Nanobody design against a HypC/HybG/HupF family chaperone

The target was a bacterial hydrogenase formation chaperone of the HypC/HybG/HupF family.

Target sequence: MCLAVPGKILEIKQADNAPGVGATGMVDFQGSRMEVGLAFTPDARVGDWVLVHAGFALNVLDEAEALETWKYLQMADVVPVDQSLNESI

Starting nanobody (numbered sequentially, not by an antibody scheme): EVQLVESGGGLVQPGRSLTLSCAASGSISSINASGWYRQAPGKQRELVAAILEEHTSYADSVKGRFTISRDNAKNSIYLQMNSLRPEDTALYYCARTEPFNPLIYYWGQGTQVTVSS

This is the structural model for those sequences.
């Protein structure tokens, strides 16, 4: 099952001169951190919340939307252990 | 280990259309992010369009003129380029990631598009 999970961008990295490496961000998923592609959200900034699916941020959320989504994911026990989260998003 | 081959480039007059194709040697699925990039002489490579499942993204300079699409049965992605302008002149590359891994891209060798009177 592929989840779309909100995370907060902590850091954005650009890879100089490397073909195929666009901007990526280190994204915090309530304590779990993963590198996420930003090709679908080129305007996202550090501190923004993003909805992440298949390793890429798909859109920017406001903070209230993101925190509410997290509340429901955690209440329903949908967000698995760290390894499962990495494979789901 | 994935090989990508672009085709469909050429010399066209402003205002005309071209369709670029990118065939992959391995399977392309909805969970592999794919895209088209371009590089004009003396400029940095830029993302033109990207697709992941039904989600698409476009550079501002091409919105409304270019359309990315995917055909999983043919292991191919396409870029429909309408209303071409001289500024669109570039070497166009297709790219594909590993599933769930935005850090590993596979690239084709590129196809030249030249828009000139």
């Amino acid at each position: 099952m592929c989840l779309a999970v909100p995370g907060k961008i902590l850091e954005i990295k650009q890879a100089d001169n490397a073909p195929g490496v666009g901007a990526t961000g280190m994204v915090d998923f309530q304590g779990s951190r993963m590198e996420v592609g930003l090709a679908f959200t080129p305007d996202a900034r550090v501190g923004d919340w993003v909805l992440v699916h298949a390793g890429f941020a798909l859109n920017v959320l406001d903070e209230a939307e993101a925190l509410e989504t997290w509340k429901y994911l955690q209440m329903a026990d949908v967000v698995p252990v760290d390894q499962s989260l990495n494979e789901s998003i | 280990e994935v090989q990508l081959v672009e085709s469909g480039g050429g010399l066209v007059q402003p205002g005309r259309s071209l369709t670029l194709s990118c065939a992959a040697s391995g399977s392309i699925s909805s969970i592999n992010a794919s895209g088209w990039y371009r590089q004009a002489p003396g400029k940095q490579r830029e993302l033109v369009a990207a697709i992941l499942e039904e989600h698409t993204s476009y550079a501002d300079s091409v919105k409304g003129r270019f359309t990315i699409s995917r055909d999983n049965a043919k292991n191919s992605i396409y870029l429909q380029m309408n209303s071409l302008r001289p500024e669109d002149t570039a070497l166009y590359y297709c790219a594909r990631t590993e599933p769930f891994n935005p850090l590993i891209y596979y690239w084709g060798q590129g196809t030249q598009v030249t828009v000139s009177s």

Nothing here was measured experimentally; all structures and binding effects were predicted by computation.

Step 1. By the model's reckoning, the variant with p.Ser57Arg, p.Pro102Asn and p.Tyr105Leu was a weaker binder than the starting design, which remained the baseline. In the binder's CDR2, Arg57 kept serine's contacts and also reached target Pro42. In CDR3, Asn102 gained a hydrogen bond to the backbone of target Glu35 but gave up proline's contact with target Val36, while binder Leu103 left target Thr24 and Glu35. Binder position 105 lost a faint touch on target Phe56. Lost CDR3 packing may have outweighed the gains.

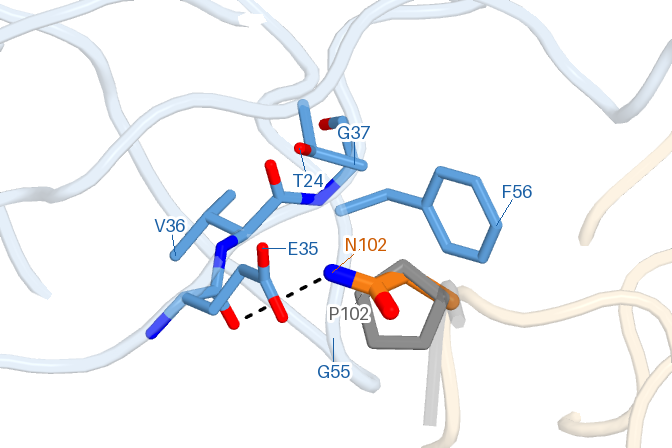
Close-up of p.Pro102Asn, with the old side chain gray, the new one orange and target residues, including Glu35, Val36, Gly37 and Phe56, blue. Dashes in these pictures mark polar contacts in a single prediction; the discussion ignores those that don't recur across predictions.

Step 2. In the variant with p.Ile51Trp and p.Tyr105Leu, predicted recognition of the target was far poorer, and the baseline stood. Binder Ile51 in CDR2 and Tyr105 in CDR3 had only grazed target Phe40 and Phe56, respectively. The variant could not be placed reliably on the target. Such slight contacts did not explain the loss, although a bulky tryptophan might have distorted CDR2.

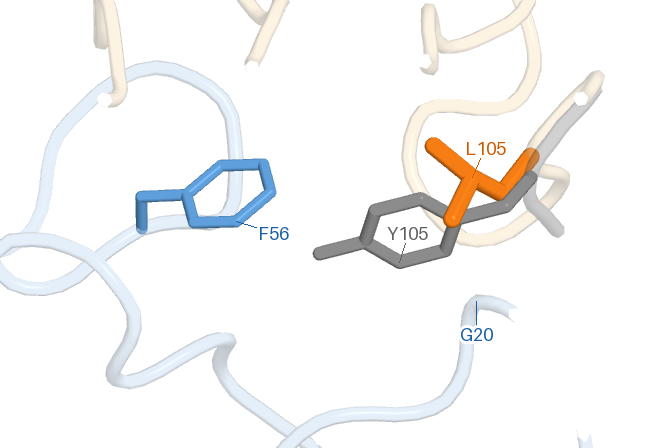
Close-up of p.Tyr105Leu, with the variant laid onto the baseline's pose beside target Gly20 and Phe56.

Step 3. The computed annotation for p.Ile51Phe with p.Thr56Asp was strongly affinity-reducing, and both were discarded. The two original CDR2 residues had only brushed target Phe40, and the variant had no dependable binding pose. The larger ring or the new charge could have unsettled the loop, but their effects were not separated.

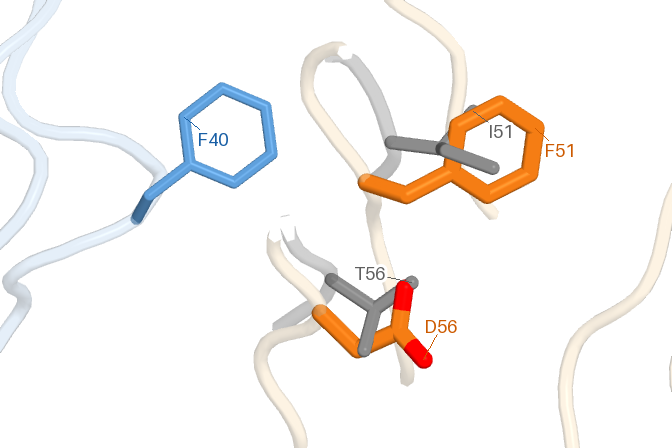
Close-up of p.Ile51Phe and p.Thr56Asp with target Phe40.

Step 4. With p.Ala50Ser and p.Glu53Gln, predicted binding suffered, leaving the baseline unchanged. In CDR2, Ala50 had rested against target Phe40, and binder Glu53 had hydrogen-bonded to target His53. The variant's placement was too uncertain for new contacts to be read. A hydroxyl beside an aromatic ring and the removal of a charge beside histidine were both plausible costs.

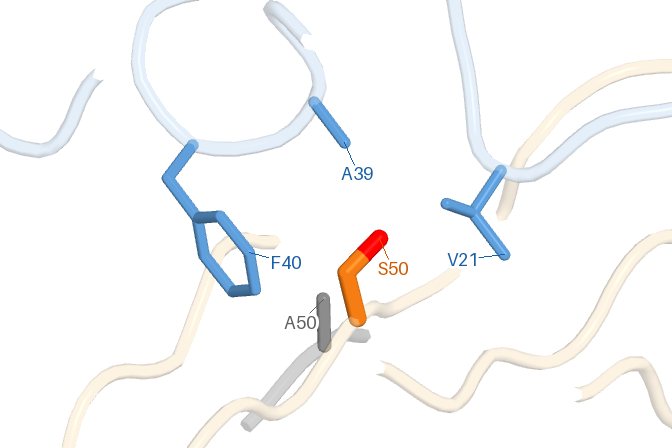
Close-up of p.Ala50Ser with target Val21, Ala39 and Phe40.

Step 5. The model rated the p.Ala50Val variant a stronger binder, and it became the baseline. Where alanine had met only target Phe40, valine touched both Ala39 and Phe40, and binder His55 also came against that ring. Two extra methyl groups probably filled this nonpolar patch better. The gain came even though binder Ser57 lost its hydrogen bond to the backbone of target Ala39 and binder Leu103 left target Thr24.

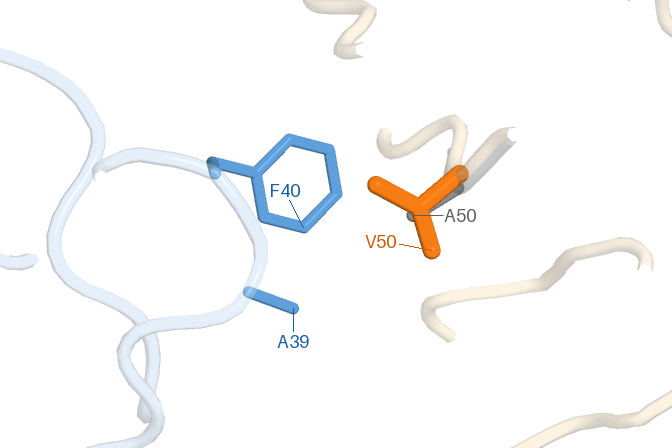
Close-up of p.Ala50Val with target Ala39 and Phe40.

Step 6. In the variant with p.Phe100Val and p.Pro102Thr, modelled recognition of the target was much poorer, and neither CDR3 mutation was kept. Binder Phe100 had lain against target Ala54 and Ile89, whereas valine found no lasting partner. Binder Thr102 touched target Gly55 and Phe56 but lost proline's contacts with target Val36 and Gly37, and the nanobody shifted on the target. Removing both an aromatic ring and a rigid proline probably left the loop poorly anchored.

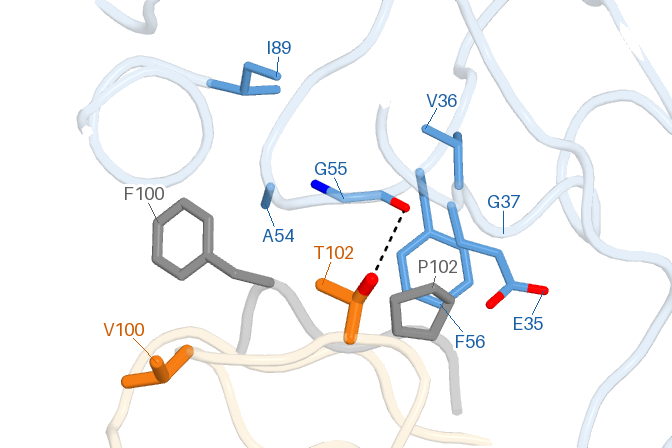
Close-up of p.Pro102Thr and p.Phe100Val with target residues including Val36, Gly37, Ala54, Phe56 and Ile89.

Step 7. The prediction for p.Ile31Leu, p.Leu52Lys and p.Leu103Asp together was sharply affinity-reducing, so the baseline stayed. Binder Ile31 in CDR1 had scarcely met target Ala54, but Leu52 in CDR2 had sat among target Phe40, Ala54 and Phe56, and Leu103 in CDR3 against target Glu35. No trustworthy pose emerged. A lysine in a hydrophobic cluster and an aspartate beside a glutamate were both likely mismatches, though neither was tested alone.

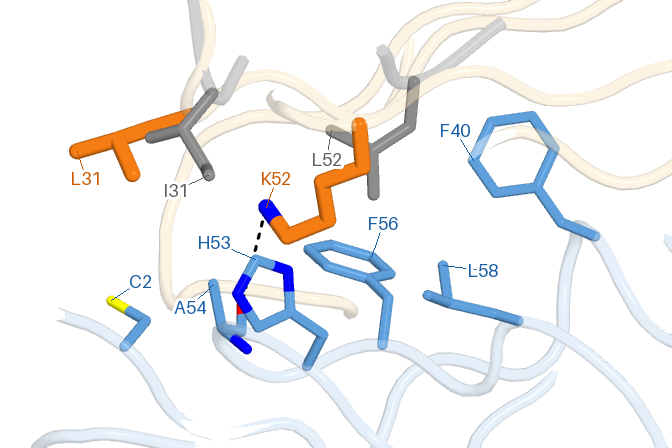
Close-up of p.Leu52Lys and p.Ile31Leu with target residues including Phe40, Ala54 and Phe56.

Step 8. As for p.Ile51Phe with p.Thr56Ile, computed binding suffered, and the pair was dropped. Both binder positions still only skimmed target Phe40, while binder Val50 lost its contact with target Ala39. The added bulk offered the target nothing new and may have nudged a useful neighbour out of place.

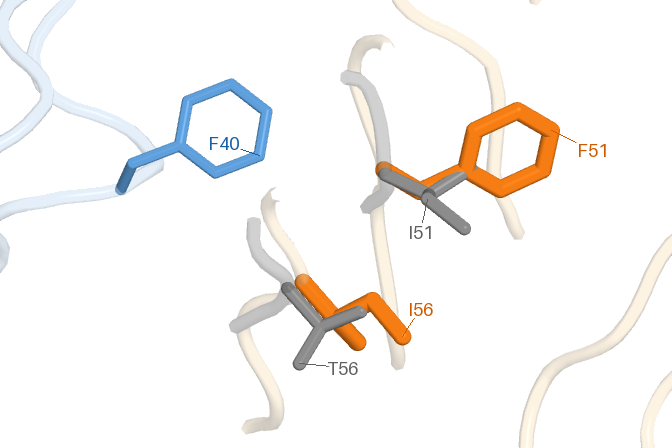
Close-up of p.Ile51Phe and p.Thr56Ile with target Phe40.

Step 9. By the model's reckoning, the variant with p.Ala33Met, p.Glu54Gly and p.Phe100Tyr was a stronger binder, and all three mutations entered the baseline. Met33 in CDR1 touched target Phe40 and Phe56, as alanine had in the preceding baseline, and binder Tyr100 retained target Ala54 and Ile89. Position 54 in CDR2 had no stable contact before or after, and binder His55 left target Phe40. Methionine may have fitted the two rings more closely, but this step could not assign the credit.

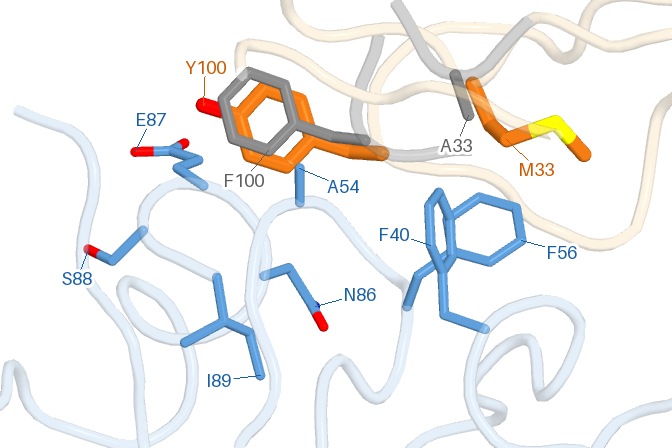
Close-up of p.Phe100Tyr and p.Ala33Met with target residues including Phe40, Ala54, Phe56 and Ile89.

Step 10. In the variant with p.Ser57Asn and p.Leu103Trp, recognition of the target was predicted to be poorer, and the baseline held. Binder Asn57 stayed on target Phe40 and added a hydrogen bond to the backbone of target Ala39. Binder Trp103, despite its size, met only target Glu35, as leucine had. The contacts did not account for the decline.

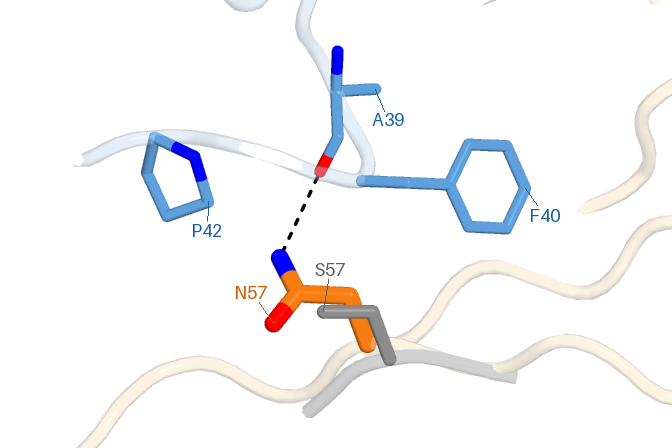
Close-up of p.Ser57Asn with target Ala39, Phe40 and Pro42.

Step 11. The computed annotation for the reversions p.Met33Ala and p.Val50Ala was strongly affinity-reducing, so the binder kept Met33 and Val50. As alanines, position 33 lost target Phe40 and position 50 lost target Ala39, leaving each with a single partner. Methyl groups seemed too short to cover this hydrophobic surface.

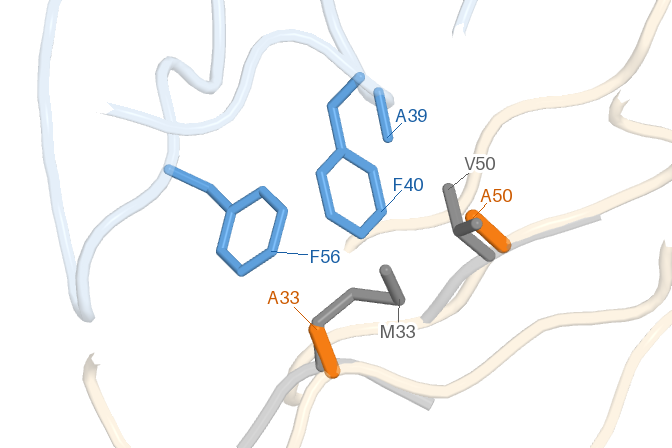
Close-up of p.Met33Ala and p.Val50Ala with target Ala39, Phe40 and Phe56.

Step 12. With p.Thr56Val and p.Ser57Pro, predicted binding suffered badly, and neither was carried forward. Binder Ser57 had leaned on target Phe40, which binder Thr56 had hardly reached. The model found no convincing pose for the variant. Proline restricts the backbone and removes its amide hydrogen, so it may have disrupted this end of CDR2.

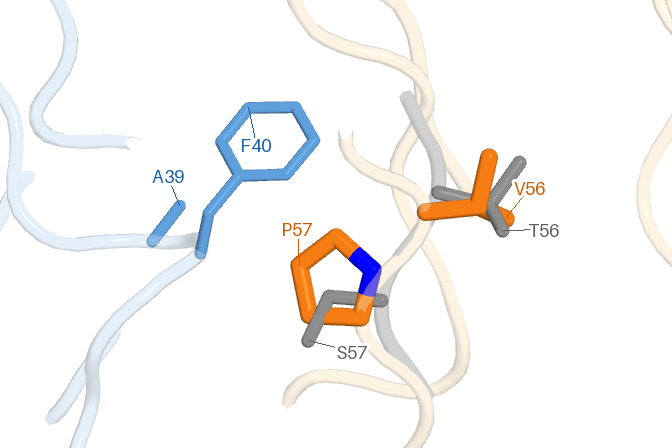
Close-up of p.Ser57Pro and p.Thr56Val, with the variant laid onto the baseline's pose beside target Ala39 and Phe40.

Step 13. The model judged the variant with p.Met33Ala, p.Tyr100Phe and p.Pro102Val a far weaker binder than the baseline, which was retained. Binder Ala33 lost target Phe40, binder Phe100 kept tyrosine's partners, and binder Val102 added target Glu35 to proline's. Framework residues Gln44 and Trp107 left target Pro19 and Val21, respectively. New hydrogen bonds from binder Tyr37 and Ser57 to the target backbone did not rescue the variant. Thinner packing at position 33 and a looser CDR3 were possible causes.

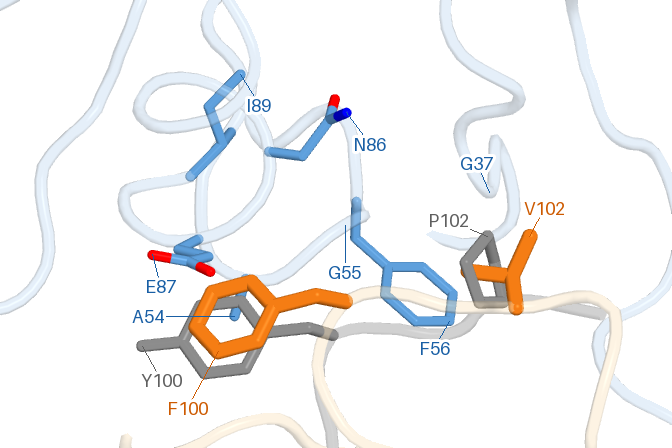
Close-up of p.Pro102Val and p.Tyr100Phe with target residues including Gly37, Ala54, Phe56 and Ile89.

Step 14. In the p.Ser57Tyr variant, predicted recognition of the target was intact, at about the level of the baseline, which was not replaced. Tyrosine preserved serine's contact with target Phe40 and extended to target Pro42. There appeared to be room for a ring here, but the extra contact brought no clear benefit by itself.

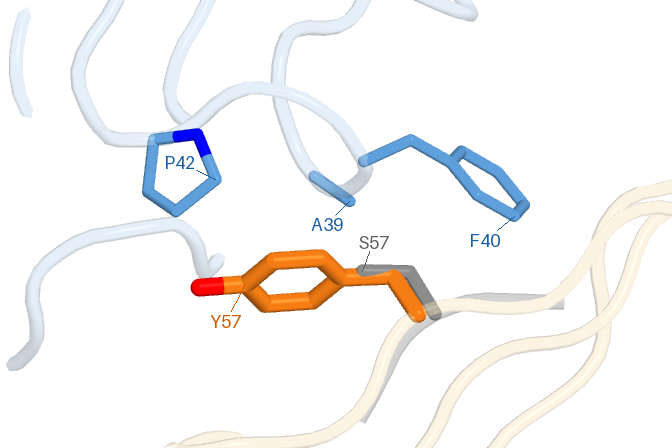
Close-up of p.Ser57Tyr with target Ala39, Phe40 and Pro42.

Step 15. The prediction for p.Met33Ala alone was affinity-reducing, and methionine stayed. Binder Met33 had spanned target Phe40 and Phe56, whereas alanine reached only the latter. This isolated a contribution from methionine, probably because its long, flexible side chain could settle against both rings. The loss was smaller than in step 11, consistent with binder Val50 contributing as well.

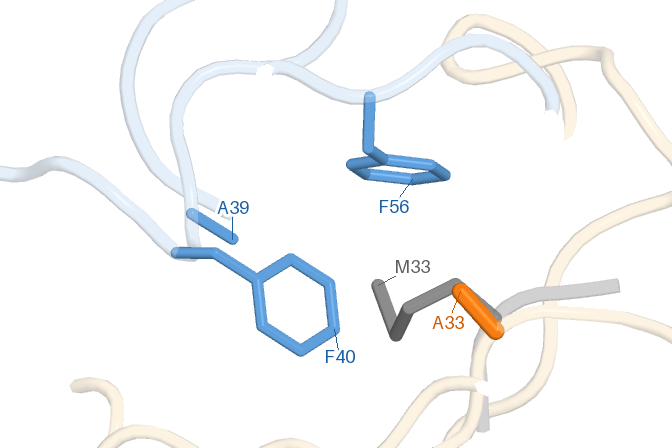
Close-up of p.Met33Ala with target Ala39, Phe40 and Phe56.

Step 16. With p.Ser57Tyr and p.Ile104Pro, modelled binding improved, and both joined the baseline. Binder Tyr57 again added target Pro42 to its contact with target Phe40. Position 104 in CDR3 made no persistent contact as either residue, but binder Leu103 moved from target Glu35 to Thr24, and binder Pro102 left target Gly37. Because tyrosine alone had been about neutral, the gain pointed to Pro104, by itself or together with Tyr57, perhaps through stiffening or reshaping CDR3.

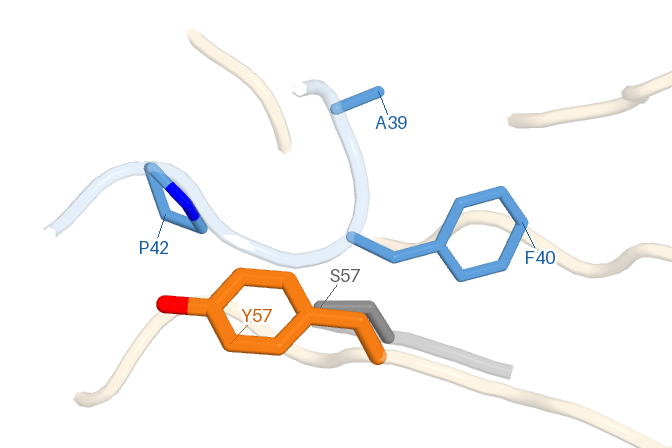
Close-up of p.Ser57Tyr beside target Ala39, Phe40 and Pro42.

Step 17. By the model's reckoning, the p.His55Leu variant was a weaker binder than the baseline, and it was set aside. Leucine at this CDR2 position kept histidine's contact with target Leu58 and added target Phe40, but binder Pro102 came away from target Phe56. More hydrophobic contact in one loop may have come at the expense of the fit of another.

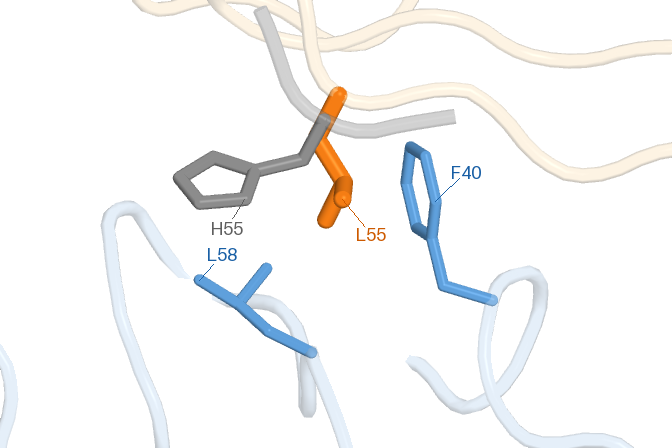
Close-up of p.His55Leu with target Phe40 and Leu58.

Step 18. In the variant with p.Glu53Gln, p.Thr56Trp and p.Tyr100Ser, computed recognition of the target was poorer, and the baseline stood. Binder Gln53 preserved the hydrogen bond to target His53, and binder Trp56, like threonine, only grazed target Phe40. Binder Tyr100 had touched target Cys2, Ala54 and Ile89, of which serine kept only Ala54. Binder Pro102 and Tyr105 also lost target Phe56 and Val21, respectively. The missing ring at position 100 was a plausible cause, though it was not isolated.

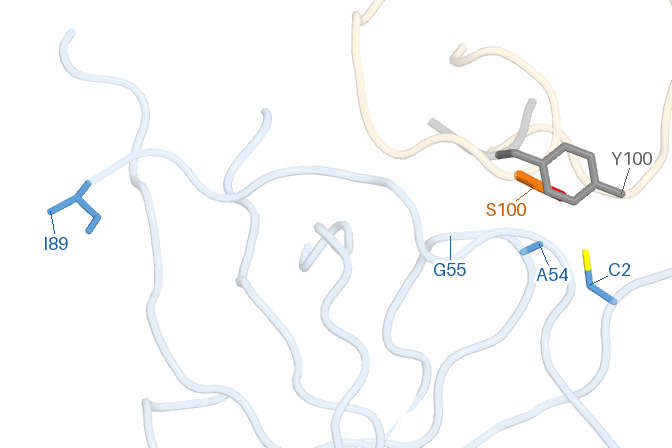
Close-up of p.Tyr100Ser with target Cys2, Ala54, Gly55 and Ile89.

The best design was the baseline from step 16, carrying p.Ala33Met, p.Ala50Val, p.Glu54Gly, p.Ser57Tyr, p.Phe100Tyr and p.Ile104Pro. It was predicted to bind far better than the starting nanobody, and its interface was modelled with confidence.

Final sequence: EVQLVESGGGLVQPGRSLTLSCAASGSISSINMSGWYRQAPGKQRELVAVILEGHTYYADSVKGRFTISRDNAKNSIYLQMNSLRPEDTALYYCARTEPYNPLPYYWGQGTQVTVSS

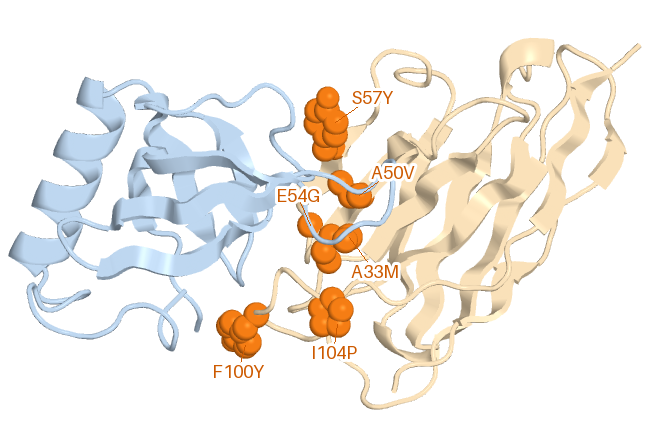
The whole final complex, with the target pale blue, the binder pale orange and the side chains that differ from the start shown as orange spheres.

Overall, the predictions favored close nonpolar packing over target Ala39, Phe40, Ala54 and Phe56. On the binder, this meant a long, flexible methionine at 33, a small branched valine at 50 and a leucine at 52, with single mutations supporting the first two. Around that core, binder Glu53 hydrogen-bonded to target His53, histidine was preferred to leucine at binder position 55, and position 57 accommodated a tyrosine reaching target Pro42.

In CDR3, the favored designs had an aromatic ring at 100 against target Ala54 and Ile89, a proline at 102 against target Val36 and Phe56, and a leucine at 103, although these positions were only ever changed alongside others. Binder Pro104 helped in the presence of Tyr57 without any stable target contact of its own.

The predictions disfavored shrinking binder positions 33 and 50 to alanine. They also went against combinations that put a charge at 52 or 103, an aromatic ring at 51, a proline at 57 or a small residue at 100, or that replaced binder Thr56 or Pro102. An added hydrogen bond or contact was no guarantee of better predicted binding; the favored designs filled the hydrophobic patch while keeping CDR3 seated against the target.